# Designing a minibinder for an Aspergillus cyanovirin-N domain protein

The surface our binder covers is mostly loop, with a little strand alongside. It offers nonpolar and aromatic side chains, a few charges, and exposed backbone available for hydrogen bonding. It belongs to a cyanovirin-N domain-containing protein from Aspergillus, and the binder is a helical miniprotein of 92 residues.

Target sequence: MNPKAVNAVLFALCVTRSVSATLFVNFTNYAAEDCAIRYGSSMLVPTYCVNIENFPIKSYGASVSSGECDDSSTSPVLNVFTEAGCNTGLFNTVALSTEPICINDETTVLSVSVACV

Starting binder: NSASEIIEDLVIILAGIASGILKLENEKDIEEIKRLLRELGVEASDADIKELIRRLGEYVPMPFSREYKKYLDDLKIQLARMLGIDPEVVIQ

In silico complex, binder last:
Amino acid sequence: MNPKAVNAVLFALCVTRSVSATLFVNFTNYAAEDCAIRYGSSMLVPTYCVNIENFPIKSYGASVSSGECDDSSTSPVLNVFTEAGCNTGLFNTVALSTEPICINDETTVLSVSVACV
Amino acid sequence: NSASEIIEDLVIILAGIASGILKLENEKDIEEIKRLLRELGVEASDADIKELIRRLGEYVPMPFSREYKKYLDDLKIQLARMLGIDPEVVIQ
């Protein structure tokens, strides 16, 4: 048996294995209504809480940037909190897709997280 | 929105862009600034707005500092005076 031929077969078998792509969600907050005048963006992944600078928010947006929920029976949501740490102060829960959303809301967003529900 | 609410929104936006914590990226952003100014009876060109932001940037303090809060309050007073509005209306 040719050793290089065996290695090619083993490589091809490894390449065909399926892996879930990590879910990345872009969250953007804005100083004006209708997602105008961008403050900044945060890239979110499930299991992490991202704290946001204390800045007056008039609107915010989010979209799936890439990837998908690990559990195919679940769908991505954005949880928006008026307190840091994503434990208390849940203000809004928004369904996510690759289509960007814009929500007009006058609140101080202090943390955000992504969940698959 | 009252005039004091519009002045506060403008000051937050203009100082935020001047300090770099807010991004002025497209025509929608400029049009929102123009809309707020029109509510106060002011017409301004794109060039007027960009020049104002440039001038504000010459002396904008570090964002979120105590000096930045004072800078915002001073801008509210200056804008109120330019518009003929009692500065007491915009001070907290």
């Amino acid at each position: 048996m040719n050793p290089k031929a065996v290695n090619a077969v083993l490589f091809a078998l490894c390449v065909t294995r399926s892996v879930s792509a990590t879910l990345f969600v872009n969250f953007t907050n804005y100083a004006a209504e209708d997602c105008a005048i961008r403050y900044g963006s945060s890239m979110l992944v499930p299991t992490y809480c991202v704290n946001i600078e204390n800045f007056p928010i008039k609107s915010y947006g989010a979209s799936v940037s890439s990837g998908e929920c690990d559990d195919s029976s679940t769908s991505p949501v954005l949880n928006v909190f008026t307190e840091a740490g994503c434990n208390t102060g849940l203000f809004n829960t928004v369904a996510l897709s690759t289509e960007p959303i814009c929500i007009n809301d006058e609140t101080t967003v202090l943390s955000v997280s992504v969940a698959c529900v | 929105n009252s005039a004091s609410e519009i002045i506060e929104d403008l000051v937050i936006i203009l100082a935020g862009i001047a300090s770099g914590i807010l991004k002025l990226e497209n025509e929608k952003d400029i049009e929102e600034i123009k809309r707020l100014l029109r509510e106060l009876g002011v017409e301004a060109s794109d060039a007027d707005i960009k020049e104002l932001i440039r001038r504000l940037g010459e002396y904008v303090p570090m964002p979120f500092s105590r000096e930045y809060k004072k800078y915002l309050d001073d801008l509210k007073i200056q804008l109120a005076r330019m518009l003929g509005i009692d500065p007491e209306v915009v001070i907290q």

All structures and binding outcomes here come from computation, with nothing measured in the lab.

In the starting model, the binder's first helix places I12 against target F55, and I13 and I17 against target I37, while its D9 forms a salt bridge with target K58. The following loop brings binder I21 and L22 to target Y39 and F55, and binder K23 and E25 to target R38. From the second helix, K28 and D29 hydrogen-bond to the target's backbone, and E32 and I33 touch target I37. Binder F64, in the fourth helix, also meets target Y39 and F55.

Each candidate mutates the running best, initially the starting binder, and is compared with it. Mutations always refer to the binder.

## Candidate 1: L22V and I30L

Let's talk about L22V with I30L. The pair is predicted to hurt binding badly, leaving no reliable placement on the target. Binder L22 normally reaches from its loop to target A31, I37, Y39 and F55, and the shorter valine may fall short of them. I30, in the second helix, has no steady target contact but could matter to the fold, so we cannot separate the mutations. Neither is kept.

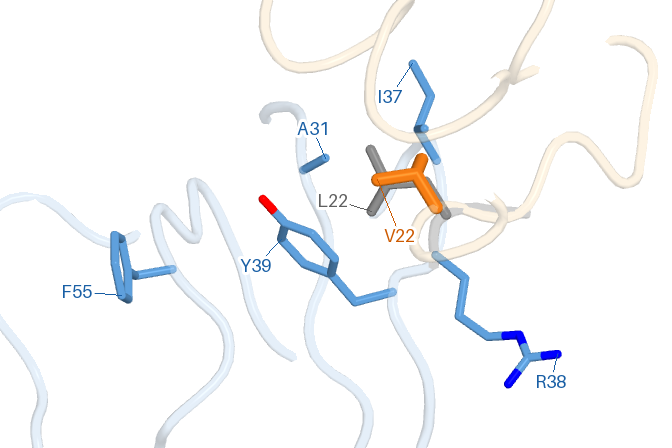
L22V beside target A31, I37, R38, Y39 and F55, with the old side chain gray, the new one orange and target residues blue. The close-ups each come from a single predicted structure, whose polar contacts are dashed; a bond that most other predictions lack is treated as absent in the text.

## Candidate 2: L36K and D73N

Here L36K and D73N are being evaluated, and the result is a tighter predicted binder than the running best. These positions, in the second and fourth helices, make no steady target contact before or after, so contacts do not explain the gain. Both mutations are carried forward.

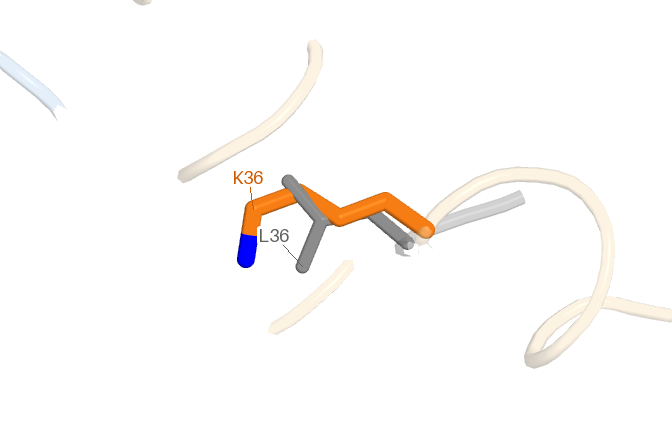
L36K, with no target residue close enough to be drawn.

## Candidate 3: I17F, K23R and D29L

The I17F, K23R, D29L variant should bind far less tightly than the running best, and its position on the target becomes uncertain. Binder I17 and D29 ordinarily both touch target I37, with D29 hydrogen-bonding to its backbone. A leucine side chain cannot form that bond, and phenylalanine may crowd the site. Arginine could preserve binder K23's backbone bond to target R38, though any of the three may contribute. We discard them.

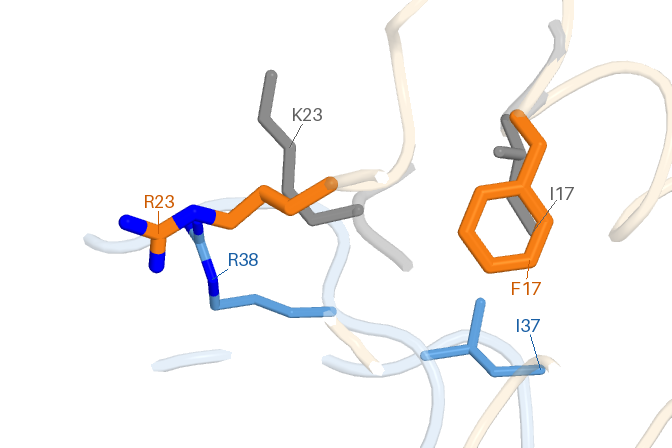
K23R and I17F near target I37 and R38, with the variant laid onto the earlier design's pose.

## Candidate 4: A3M, K23P and I30L

Consider A3M, K23P and I30L. Together they are predicted to weaken binding severely, and no dependable complex emerges. Of the original residues, only loop residue K23 steadily contacts the target, bonding backbone to backbone with R38. Proline lacks an amide hydrogen and restricts the backbone, which makes it a suspect, although the two helix mutations could also matter. The running best stands.

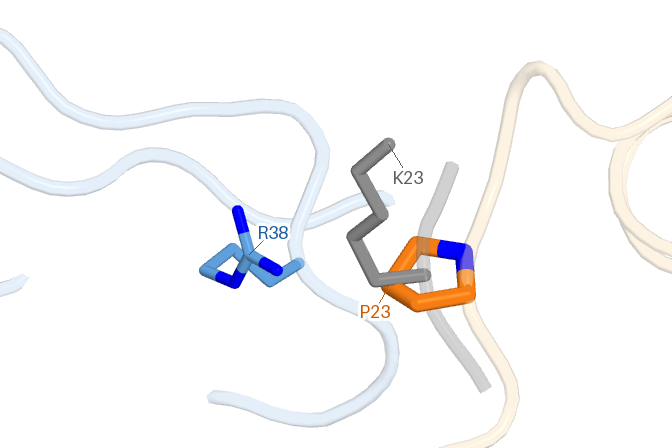
K23P beside target R38.

## Candidate 5: L22W

Now L22W is evaluated alone, and it gives a much looser predicted binder, with no trustworthy docking. Tryptophan is hydrophobic, but its double ring is probably too large for the space leucine fills among target A31, I37, Y39 and F55. Leucine stays.

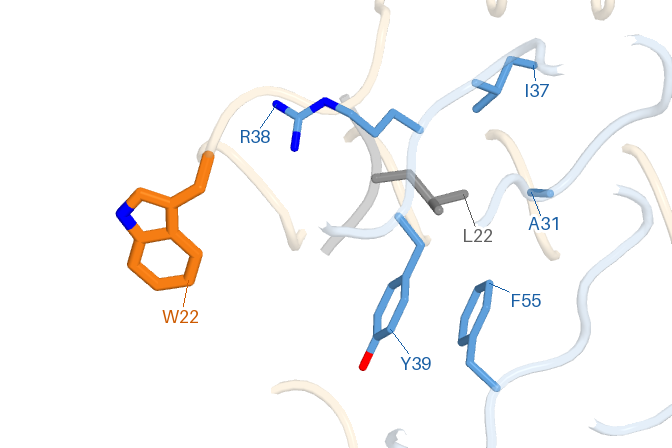
L22W among target A31, I37, R38, Y39 and F55, with the variant laid onto the earlier design's pose.

## Candidate 6: L22K

The L22K variant should bind much more weakly than the running best, and it too finds no convincing position. Lysine is flexible, but it would bring a charge into a largely nonpolar site. Taken with tryptophan, this suggests that the site selects for both shape and hydrophobicity. We keep leucine.

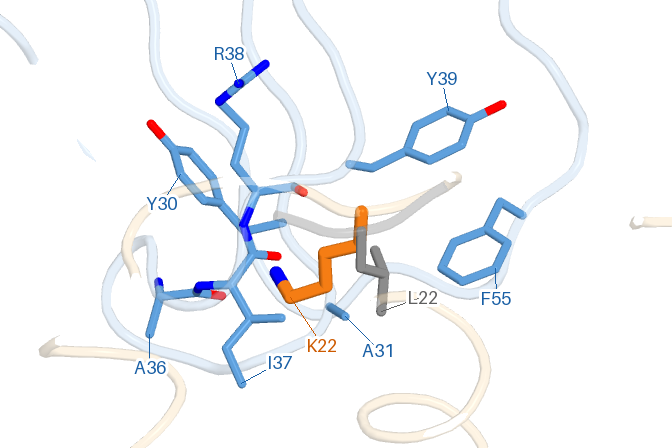
L22K near target Y30, A31, A36, I37, R38, Y39 and F55, with the variant laid onto the earlier design's pose.

## Candidate 7: S65E

Let's turn to S65E. It helps predicted binding greatly. Serine at this fourth-helix position has no steady target contact, whereas the longer glutamate hydrogen-bonds to target Y39 and lies against both Y39 and E53. A carboxylate is a good partner for a tyrosine hydroxyl.

Elsewhere, binder Y68 gains contact with target F55 and P56, and binder I33 regains its starting contact with target I37. The mutation therefore seems to seat the wider interface better. It joins the running best.

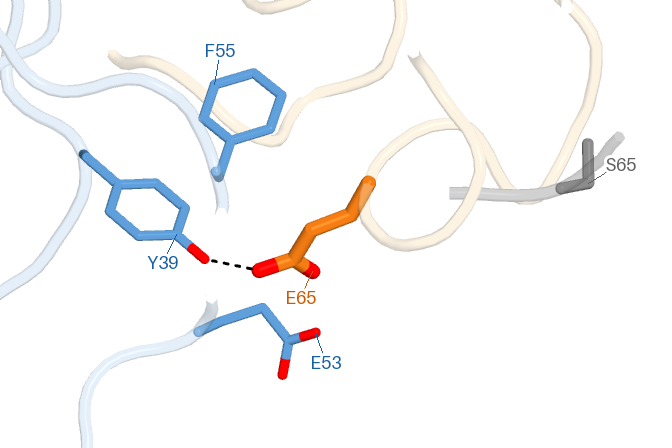
S65E beside target Y39, E53 and F55, with the old binder laid onto the new pose.

## Candidate 8: D29Y, E32R and F64Y

With D29Y, E32R and F64Y under evaluation, we get a far looser predicted binder that cannot be placed with confidence. A bulky ring replaces the aspartate that bonds to the backbone of target I37. The charge reverses at binder position 32, next to target A32 and A36, and binder F64 acquires a hydroxyl near target F55. Any of these could be disruptive, and none is kept.

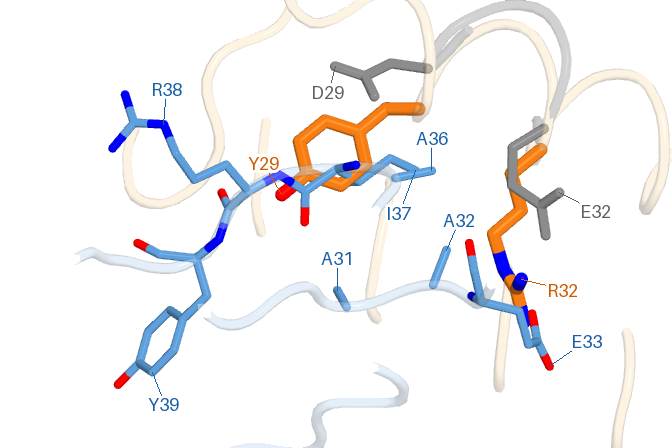
E32R and D29Y near target A31, A32, E33, A36, I37, R38 and Y39, with the variant laid onto the earlier design's pose.

## Candidate 9: I12F and D29E

The I12F, D29E variant should bind far less tightly, and its docking is unresolved. Both mutations look conservative, yet both add size. Phenylalanine may overfill the space binder I12 occupies against target F55 and P56. Glutamate keeps the charge of D29, but its extra carbon may misalign the bond to the backbone of target I37. We drop both without knowing their separate effects.

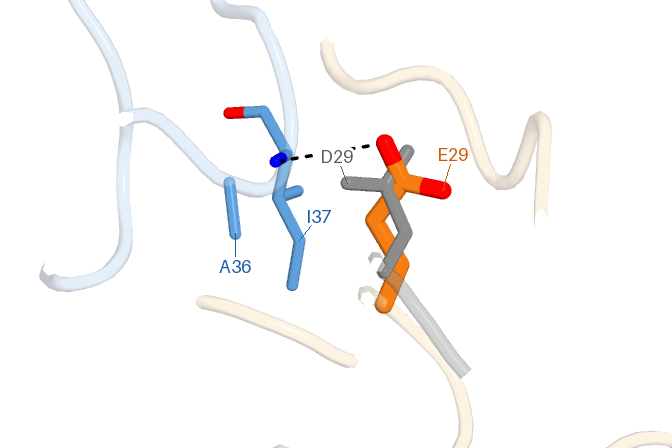
D29E beside target A36 and I37.

## Candidate 10: K23Q and D29I

Take K23Q with D29I. They are predicted to hurt binding heavily, and no reliable arrangement is found. Glutamine could still make the backbone bond to target R38, but isoleucine has no polar group to offer the backbone of target I37. That points toward position 29 without isolating it. The running best is unchanged.

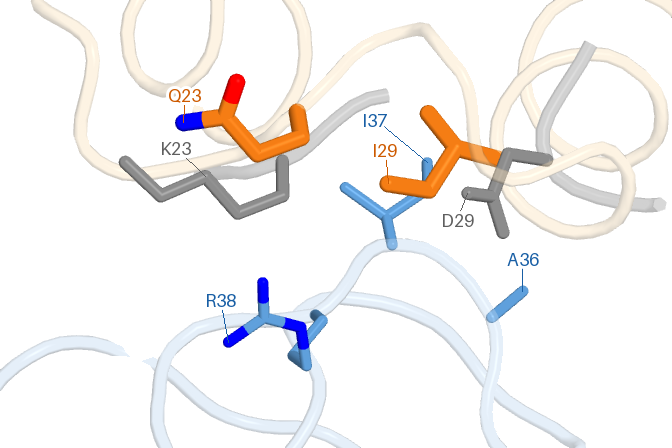
D29I and K23Q near target A36, I37 and R38, with the variant laid onto the earlier design's pose.

## Candidate 11: K28H and D29F

This time K28H and D29F are evaluated, giving a much looser predicted binder with no settled position. These second-helix neighbors normally hydrogen-bond to the backbone of target D34 and I37, respectively, and K28 also rests on target A36. Histidine lacks lysine's reach, and phenylalanine lacks aspartate's polarity, so both bonds may be lost. Neither mutation is retained.

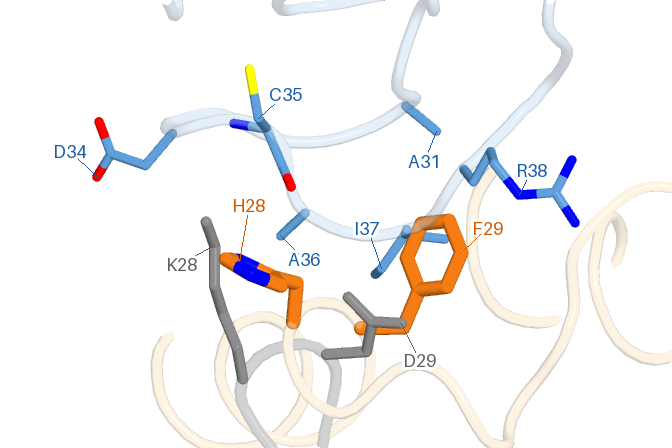
K28H and D29F near target A31, D34, C35, A36, I37 and R38, with the variant laid onto the earlier design's pose.

## Candidate 12: D9Q, I13V and I17M

The D9Q, I13V, I17M variant should bind less tightly than the running best. In the first helix, neutral glutamine gives up the salt bridge to target K58 and only grazes it. Binder V13 and M17 still touch target I37, but binder I33 no longer does. Lost charge pairing and altered packing are both plausible causes, and we set all three mutations aside.

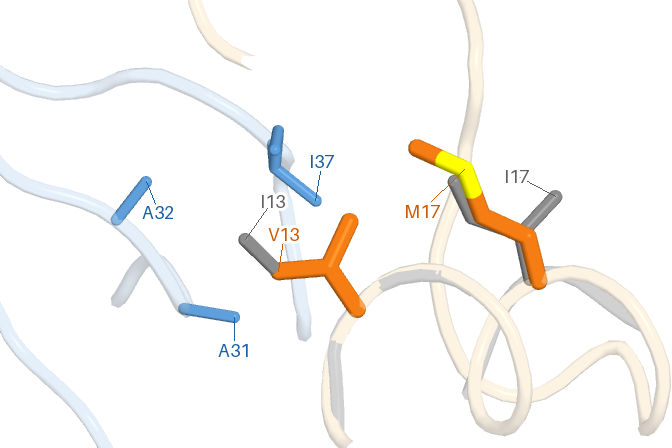
I13V and I17M near target A31, A32 and I37.

## Candidate 13: I12L and F64Y

Let's look at I12L with F64Y. The pair hurts predicted binding. Binder L12 keeps contact with target P56 but loses F55, and binder Y64 only brushes F55. Binder I21 also comes away from target Y39. Even similar side chains apparently loosen the fit around these aromatic rings, so we keep the originals.

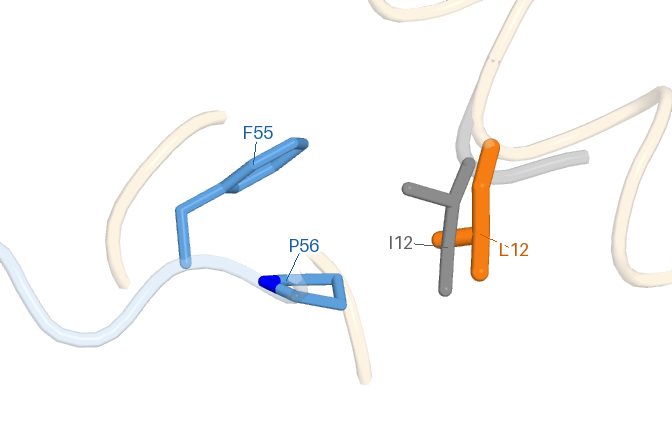
I12L beside target F55 and P56.

## Candidate 14: L22W, K28V and E65M

Here L22W, K28V and E65M are evaluated, and the predicted binder is far looser, with no credible docking. L22W has already caused such a loss alone. In addition, valine cannot replace lysine's bond to the backbone of target D34, and methionine is a poor substitute for glutamate's bond to target Y39. None is carried forward.

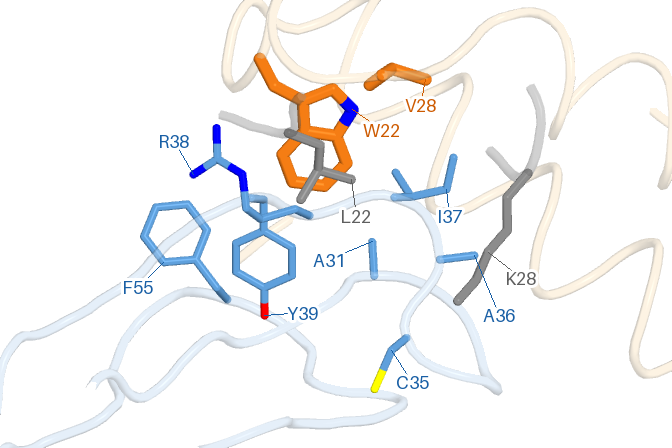
L22W and K28V near target A31, C35, A36, I37, R38, Y39 and F55.

## Candidate 15: K23P

The K23P variant should bind less tightly than the running best. Proline still touches target R38, but the backbone hydrogen bond disappears, as we would expect if it needs the amide hydrogen. The drop is milder than in candidate 4, which had additional mutations and lacked E65. Lysine stays.

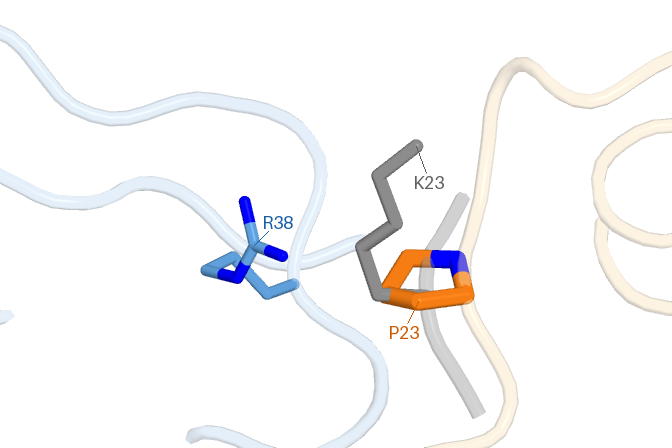
K23P next to target R38.

## Candidate 16: L22I and E65S

Consider L22I with E65S. They are predicted to hurt binding greatly, leaving the complex ill defined. Isoleucine branches nearer the backbone than leucine and may fit poorly among target A31, I37, Y39 and F55. However, returning to serine also undoes the large gain that came with the bond to Y39, so we cannot judge isoleucine separately. Both are discarded.

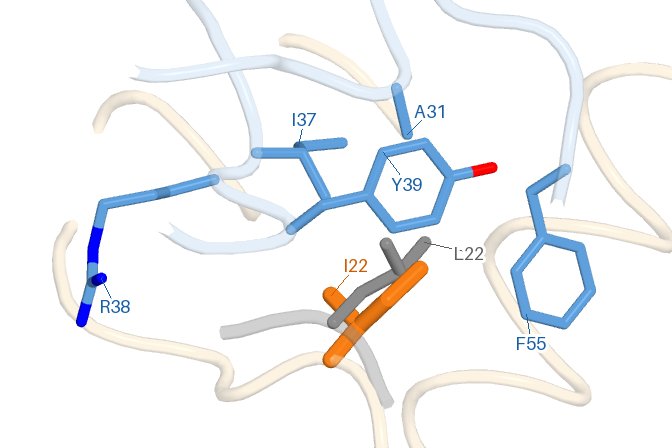
L22I among target A31, I37, R38, Y39 and F55.

## Candidate 17: E32A, M62K and P63N

Now E32A, M62K and P63N are evaluated, and the result is a tighter predicted binder than the running best. In the second helix, glutamate rests on target A32 and A36, whereas the new alanine only skims these and I37. Binder loop positions 62 and 63 make no steady target contact before or after. Removing a charge beside nonpolar residues might help, as might freeing the loop from proline, but these contacts do not settle the cause. All three are kept.

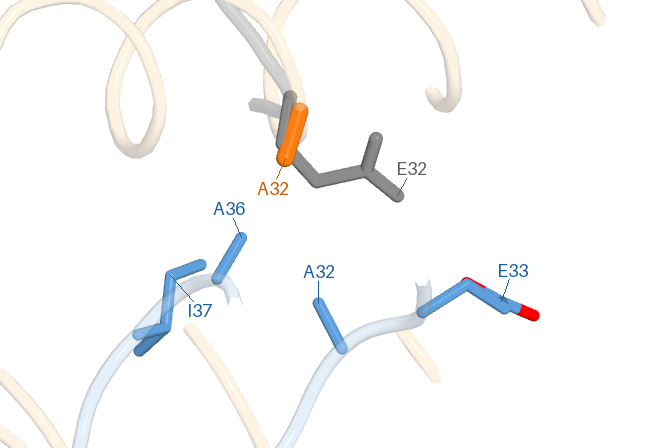
E32A near target A32, E33, A36 and I37.

## The resulting design

Candidate 17 is the overall best, carrying E32A, L36K, M62K, P63N, S65E and D73N. It is predicted to bind far better than the starting binder, with a confidently modelled interface. In this model, binder K36 forms a salt bridge with target E33, which was not seen when L36K was introduced, and binder K28 bonds to the backbone of target C35 as well as D34.

Final binder: NSASEIIEDLVIILAGIASGILKLENEKDIEAIKRKLRELGVEASDADIKELIRRLGEYVPKNFEREYKKYLNDLKIQLARMLGIDPEVVIQ

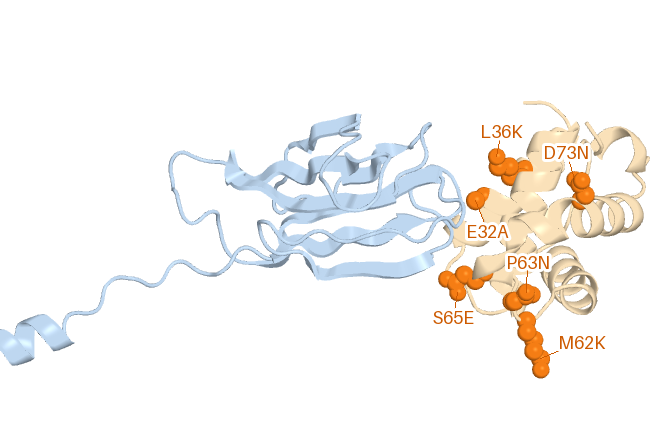
The whole final complex, with the target pale blue, the binder pale orange and side chains that differ from the start shown as orange spheres.

## What this target wants from a binder

The predictions favor a closely fitted nonpolar center. Leucine at binder position 22 suits the site formed by target A31, I37, Y39 and F55. Around it, binder isoleucines 13, 17 and 33 cover target I37, while binder I12, I21, F64 and Y68 cover the patch of target Y39, F55 and P56.

They also favor polar partners of the right reach. The clearest is glutamate at binder position 65, bonding to target Y39. Binder K28 and D29 engage the target's loop backbone, and binder position 23 needs a backbone free to bond with target R38. Binder D9, E25 and K36 pair with target K58, R38 and E33, respectively, though their individual contributions are untested.

The predictions argue against a bulky or charged residue at binder position 22 and against proline at 23. Replacing D29 or reshaping the packing around target F55 also looks risky, with the caveat that those mutations are only ever tested alongside others.